Fitting a minibinder to a tail fiber assembly protein

This site asks a small helical binder to meet several kinds of chemistry at once: nonpolar side chains that favor burial, charged groups that need water or a partner, and exposed backbone that can form hydrogen bonds. The target is a tail fiber assembly protein from the Citrobacter freundii complex, and the binder has 71 residues. Every structure and every effect on binding described here is computed, not measured.

Target sequence: MDSQFYWSPSLGGFLLASDKQIRLESSTWPADAVEINDAVAATFMSKPAVGQVLGNVNGEPAWVDAYQAGLPRDIDRQNRINTATQYIDSMQWRDKALTGRLGENDLKKYGQWIDYIDELKALDIAEPVTWPYMPE

Starting binder: RTFLELVEERAEEYGEEPESVFNELIAFYWNRLLEVAESDGGEGDDEEYWELQEILVELKIGRQEWRRRRR

Modelled complex:
Amino acid sequence: MDSQFYWSPSLGGFLLASDKQIRLESSTWPADAVEINDAVAATFMSKPAVGQVLGNVNGEPAWVDAYQAGLPRDIDRQNRINTATQYIDSMQWRDKALTGRLGENDLKKYGQWIDYIDELKALDIAEPVTWPYMPE
Amino acid sequence: RTFLELVEERAEEYGEEPESVFNELIAFYWNRLLEVAESDGGEGDDEEYWELQEILVELKIGRQEWRRRRR
Repeated sequence: MDSQFYWSPSLGGFLLASDKQIRLESSTWPADAVEINDAVAATFMSKPAVGQVLGNVNGEPAWVDAYQAGLPRDIDRQNRINTATQYIDSMQWRDKALTGRLGENDLKKYGQWIDYIDELKALDIAEPVTWPYMPE
Repeated sequence: RTFLELVEERAEEYGEEPESVFNELIAFYWNRLLEVAESDGGEGDDEEYWELQEILVELKIGRQEWRRRRR
């Protein structure tokens, strides 16, 4: 008997095999979905122990510490990028650089904040991450 | 009926980008899921936890669908 469930690492959740054709027809089937053993699915479809949530570890379902989980990592990353972008905008560093009004010290800070944003974008958020420190 | 259709309606009504609406909803239901996960509740909590998980999966699928349409 074929598996009843698929696991999507990127979604951090299960999908029904019986829904696969309908979702393929509507282009809503995740590309990373893999068949998962029914016994494994049953293990992770019950409520976790207090303080844990369902997560993805090395492409497989696992119980992870809820205190470590926080917001979904892609939303957390986007929030950090937005905060940095808003800070850069508030300092008007782009316009000052373009008009030759940005001093050497502020140009260095601007570069550090751009590097910070680049580091955030480059993170592999399919796995737990260590967030880079915000520049000073 | 789909989350994509509902999100697009809400985005238009409030003048927001659909991706921002998806992210707000995902964050909301994620926090609810964490609250349930921290609860020392009874057997009814298993069902609520999985309802929240299903909602999150569907929201992420809808967001992925919208992102694909924008290409």

Each candidate is made from the incumbent, the best design so far, and compared with it.

1. Claim: the I26V variant and the incumbent bind the target about equally. True or false? Prediction: true. In the binder's second helix, Ile26 rests against target Ile75, which the shorter valine only grazes. Binder Trp30 picks up contact with Ile75 and Ala27 with target Gln78, while Trp30 loses its hydrogen bond to the target's Gly70 backbone. These changes may offset one another. The starting design stays.

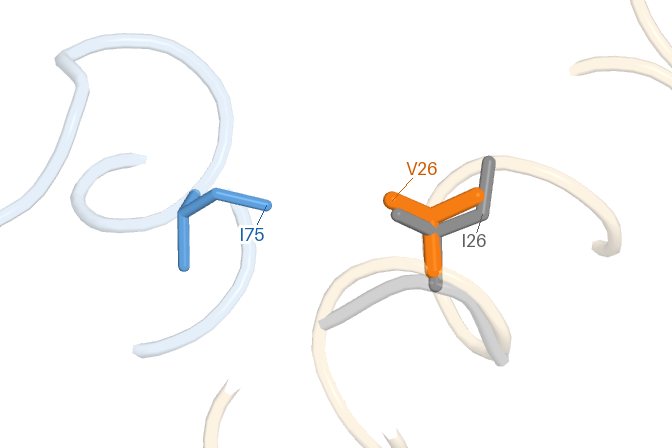
I26V beside target Ile75, with the old binder laid onto the new pose; close-ups show old side chains in gray, new ones in orange and target residues in blue. Only one of the repeated predictions is pictured each time, with dashes for its possible hydrogen bonds; a bond that most other predictions lack is treated as absent in the text.

2. Does A37W weaken or strengthen the binder's association with the target? Prediction: it weakens it greatly. Ala37, in the second helix, makes a backbone-to-backbone hydrogen bond with target Gly51. With tryptophan, no reliable bound arrangement emerges. So close an approach probably leaves little room for a large ring. Alanine is kept.

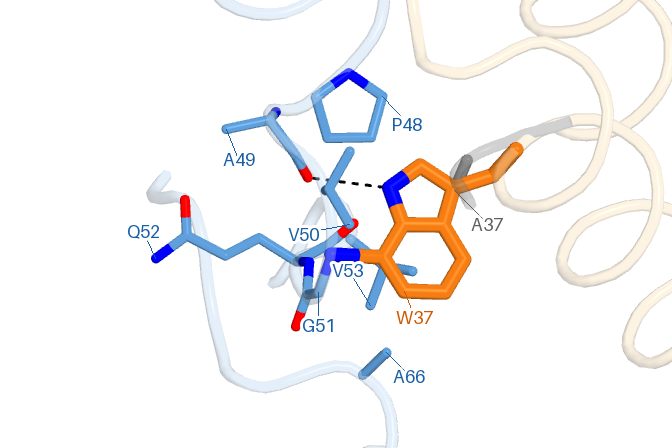
A37W with the target's stretch from Pro48 to Val53, and Ala66.

3. Tighter or looser binding after N23M? Prediction: neither, really. Asn23, in the second helix, touches target Ile75, and the longer, nonpolar methionine also reaches Asp74 and Gln78. Binder Asn31 gains a hydrogen bond to target Asn79, but Trp30 loses its bond to Gly70. Wider contact brings no clear benefit, and the incumbent stands.

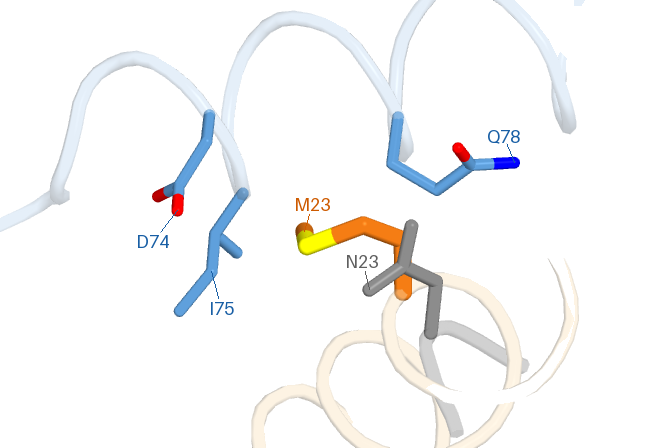
N23M with target Asp74, Ile75 and Gln78.

4. Claim: the L34P variant and the incumbent bind about equally. True or false? Prediction: false; the variant binds worse. Leu34 only brushes target Val53 and Ala66, and proline holds no lasting contact. Proline lacks the backbone NH that a helix needs, so it may distort the second helix. Consistent with that, binder Ala37 loses its bond to target Gly51. Leucine stays.

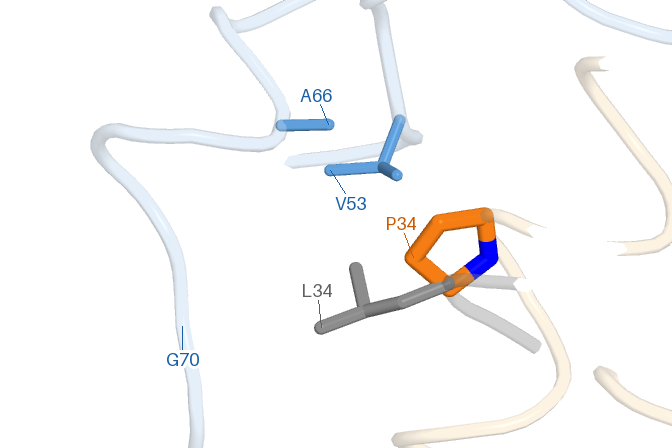
L34P with target Val53, Ala66 and Gly70.

5. Does E54Q weaken or strengthen the association? Prediction: it strengthens it. Glu54, in the binder's third helix, has no stable partner, whereas glutamine lightly touches target Phe14. A neutral amide of the same size is plausibly easier to place beside an aromatic ring than an unpaired charge. Contacts also shift elsewhere, with binder Ser39 gaining a backbone hydrogen bond to target Lys47. This candidate becomes the incumbent.

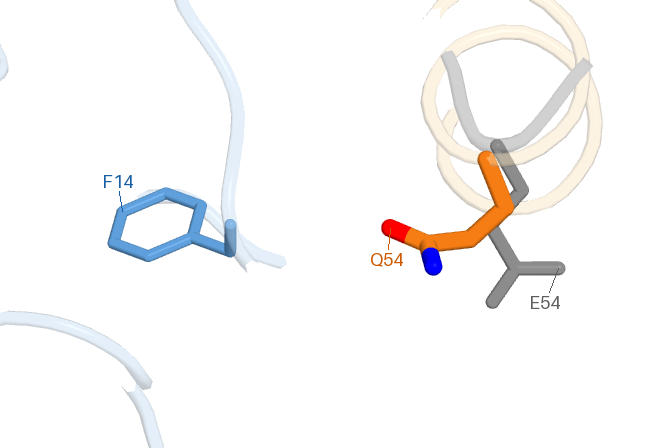
E54Q beside target Phe14.

6. Tighter or looser after D46E? Prediction: looser. The binder's Asp46, in the third helix, lies against target Ser46 and hydrogen-bonds to the backbone of Lys47. Glutamate touches Lys47 but loses that bond, and binder Tyr49 lets go of target Met45, Ser46 and Trp63. The charge is unchanged, so the extra methylene seems to spoil the geometry. Aspartate remains.

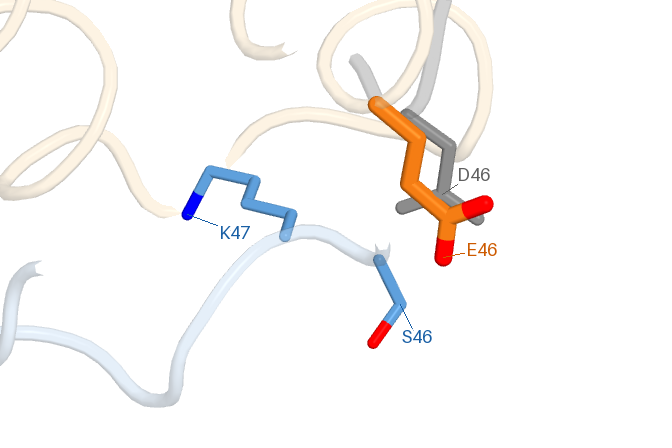
D46E with target Ser46 and Lys47.

7. Claim: the V36Y variant and the incumbent bind about equally. True or false? Prediction: true. Val36, in the second helix, contacts target Lys47 and bonds to it through the binder's backbone. Tyrosine keeps no consistent contact with the target. The contacts do not explain why this costs so little, and the mutation is not adopted.

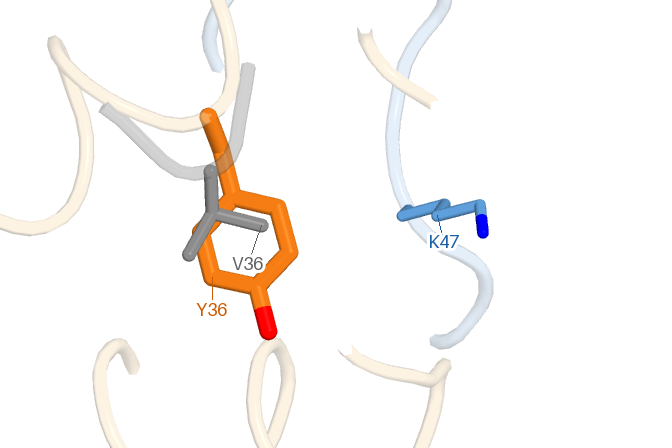
V36Y beside target Lys47.

8. Do I26L, A27G, A37F and Q54S together weaken or strengthen the association? Prediction: they weaken it. Leu26 still meets target Ile75, and Gly27, like alanine, skims Leu71 and Ile75. Phe37 leans on target Pro48 but gives up the backbone bond to Gly51, while Ser54 no longer reaches Phe14. Bulk at position 37 and a helix-loosening glycine are both suspects, but neither is isolated. The set is dropped.

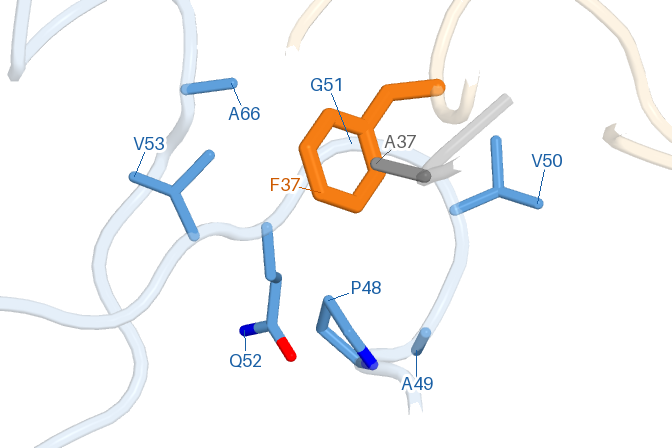
A37F with target residues Pro48 through Val53, and Ala66.

9. Tighter or looser after Q53A? Prediction: looser. Gln53, in the third helix, sits against Leu54 on a target strand, and alanine falls short of it. Binder Tyr49 also loses contact with target Met45, Ser46 and Trp63. The position apparently needs enough length to cover the leucine. The incumbent holds.

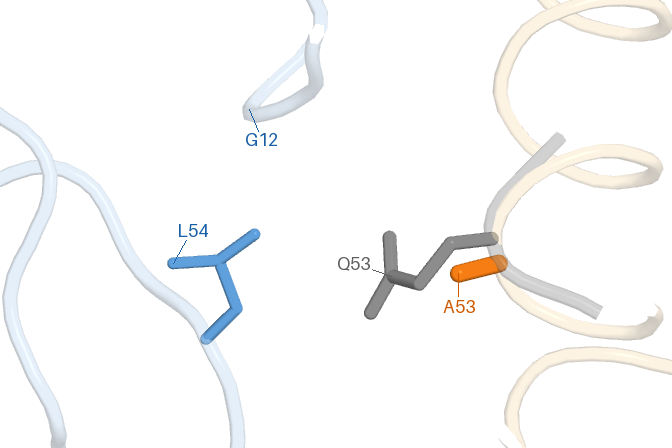
Q53A with target Gly12 and Leu54.

10. Claim: the I61E variant and the incumbent bind about equally. True or false? Prediction: false; the variant binds far worse. Ile61, in the third helix, nestles against the target's loop residues Leu11 and Thr28, and glutamate touches the same ones. The likely cost is chemical: a carboxylate must shed water to occupy a spot suited to hydrocarbon. Isoleucine is retained.

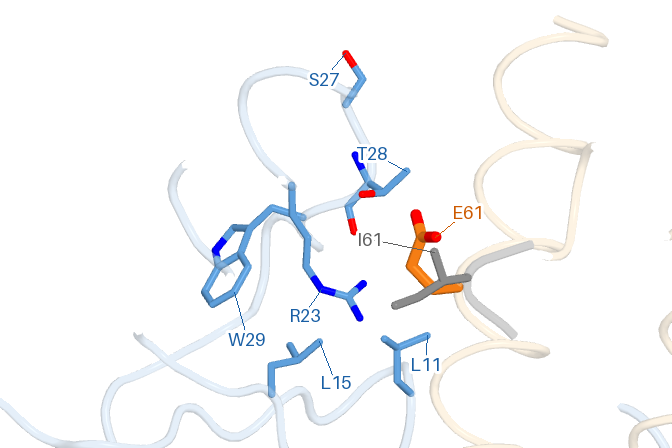
I61E among target Leu11, Leu15, Arg23, Ser27, Thr28 and Trp29.

11. Do Q53R, V57A, K60L and I61V together weaken or strengthen the association? Prediction: they weaken it greatly. In the incumbent, this face of the third helix covers target Leu54, Gly13, Leu11 and Thr28, and Lys60 hydrogen-bonds to the Leu11 backbone. The candidate has no dependable bound structure. It shrinks nonpolar side chains and removes the lysine's amine, but the blame cannot be apportioned. Nothing is carried forward.

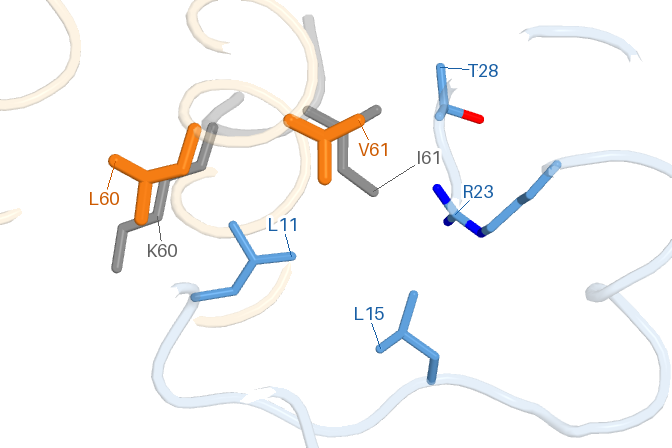
I61V and K60L with target Leu11, Leu15, Arg23 and Thr28.

12. Tighter or looser after I26L alone? Prediction: tighter. Leucine touches target Ile75 more lightly than isoleucine does, while binder Trp30 settles on Ile75, Ala27 meets Gln78 and Asn31 bonds to Asn79. Similar shifts bring no gain in candidates 1 and 3, so contacts alone do not explain the result. Leucine's greater preference for helices may contribute. The mutation, also present in candidate 8, now joins E54Q in the incumbent.

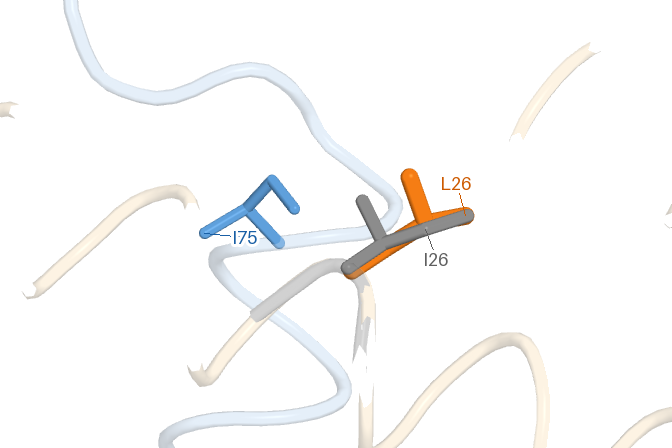
I26L beside target Ile75, with the old binder laid onto the new pose.

13. Claim: the variant with E24Q, D45T, V57A and E58Y binds about as well as the incumbent. True or false? Prediction: false; it binds worse. Positions 24 and 45 keep their contacts with target Gln78 and Lys47. Ala57 leaves Gly13 and only grazes Leu11 and Phe14. Tyr58 lies against target Leu15 and Arg23 and hydrogen-bonds to Asp19 and the Leu16 backbone, but Glu58's salt bridge with Arg23 is gone. The new contacts may not repay these losses, though no mutation is tested separately. The incumbent stays.

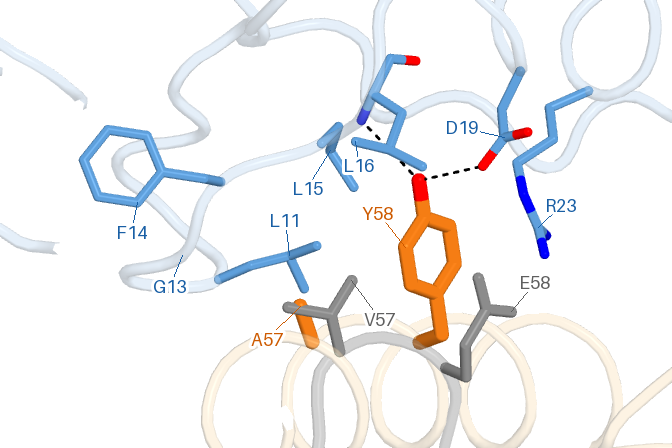
E58Y and V57A with target Leu11, Gly13, Phe14, Leu15, Leu16, Asp19 and Arg23.

14. Does E38F weaken or strengthen the association? Prediction: it weakens it. Glu38, in the second helix, has no regular partner, whereas phenylalanine covers target Gly51, Ala66 and Tyr67. Binder Ala37 trades a backbone bond to Lys47 for one to Gly51. These contacts give no clear reason for the decline, and the candidate is set aside.

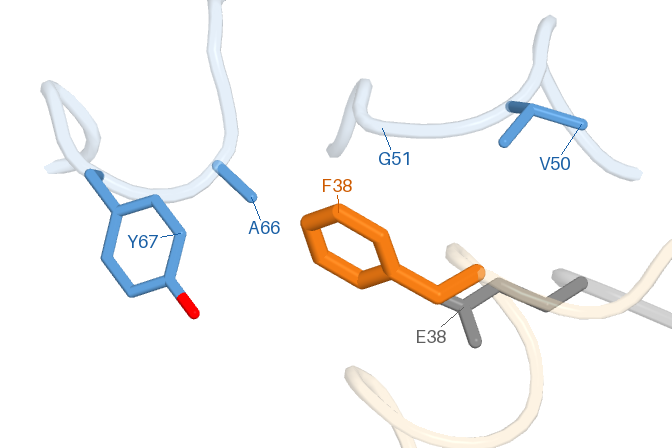
E38F with target Val50, Gly51, Ala66 and Tyr67.

15. Tighter or looser after W30I, S39K, Q54Y and V57W? Prediction: much looser. Ile30 touches target Leu71 instead of Pro72 and Ile75. Lys39, in a binder loop, loses the backbone bond to Lys47, and Tyr54 loses touch with Phe14. Trp57 spreads from Gly13 onto Leu11 and Phe14 and bonds to the Gly12 backbone. The binder shifts on the target, perhaps because bulk is removed from one helix and added to the other. No single cause is established, and none of the mutations is kept.

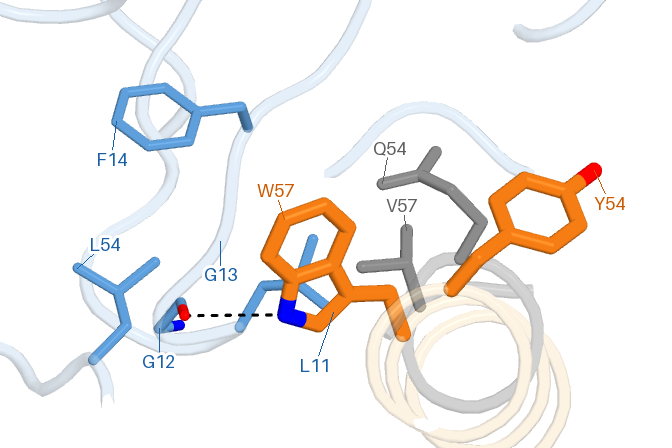
V57W and Q54Y with target Leu11, Gly12, Gly13, Phe14 and Leu54.

16. Claim: the variant with E38F, Y49F, Q53N and E65D binds about as well as the incumbent. True or false? Prediction: false; it binds better. Phe38 covers target Gly51 and Ala66, and binder Ala37 regains its bond to Gly51. In the third helix, Phe49 drops tyrosine's hydroxyl and its Ser46 contact but stays on target Lys47, Pro48 and Trp63. Asn53 rests on Leu54, which Gln53 by now only brushes, and Asp65 keeps the contact with Thr28. Since E38F alone fares worse, its companions must matter, but none can be credited individually. This candidate becomes the incumbent.

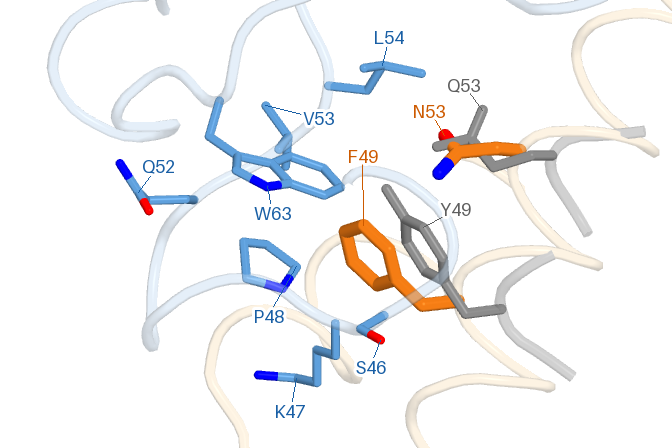
Y49F and Q53N with target Ser46, Lys47, Pro48, Gln52, Val53, Leu54 and Trp63.

The best design overall carries I26L, E38F, Y49F, Q53N, E54Q and E65D. It is predicted to bind far better than the start, with a confidently modelled interface.

Final binder: RTFLELVEERAEEYGEEPESVFNELLAFYWNRLLEVAFSDGGEGDDEEFWELNQILVELKIGRQDWRRRRR

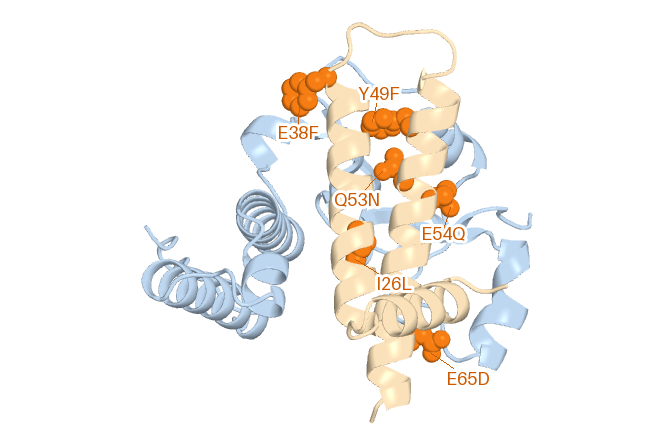
The whole final complex, with the target in pale blue, the binder in pale orange and side chains that differ from the start as orange spheres.

What does this target want from a binder? Along the third helix, the predictions favor nonpolar Ile61 against target Leu11 and Thr28, a short aspartate at 46 for the Lys47 backbone, and an amide at 53 long enough to reach target Leu54. They favor neutral glutamine at binder position 54, which in the final model bonds to the Phe14 backbone. The best design also places Phe49 on target Pro48 and Trp63, Trp50 on Phe5, Phe14 and Met45, and Val57 on Gly13. Its Lys60 bonds to the Leu11 backbone, and Glu58 and Arg63 form salt bridges with target Arg23 and Asp74, though none of these is tested alone.

Along the second helix, the predictions favor leucine at 26 and a small residue at 37 beside target Gly51, with Trp30 retained over Pro72 and Ile75. Phe38 is favored only in combination. They argue against a negative charge at 61, bulk at 37, proline at 34, lengthening 46, trimming 53 to alanine, and choosing a larger side chain merely because it touches more of the target.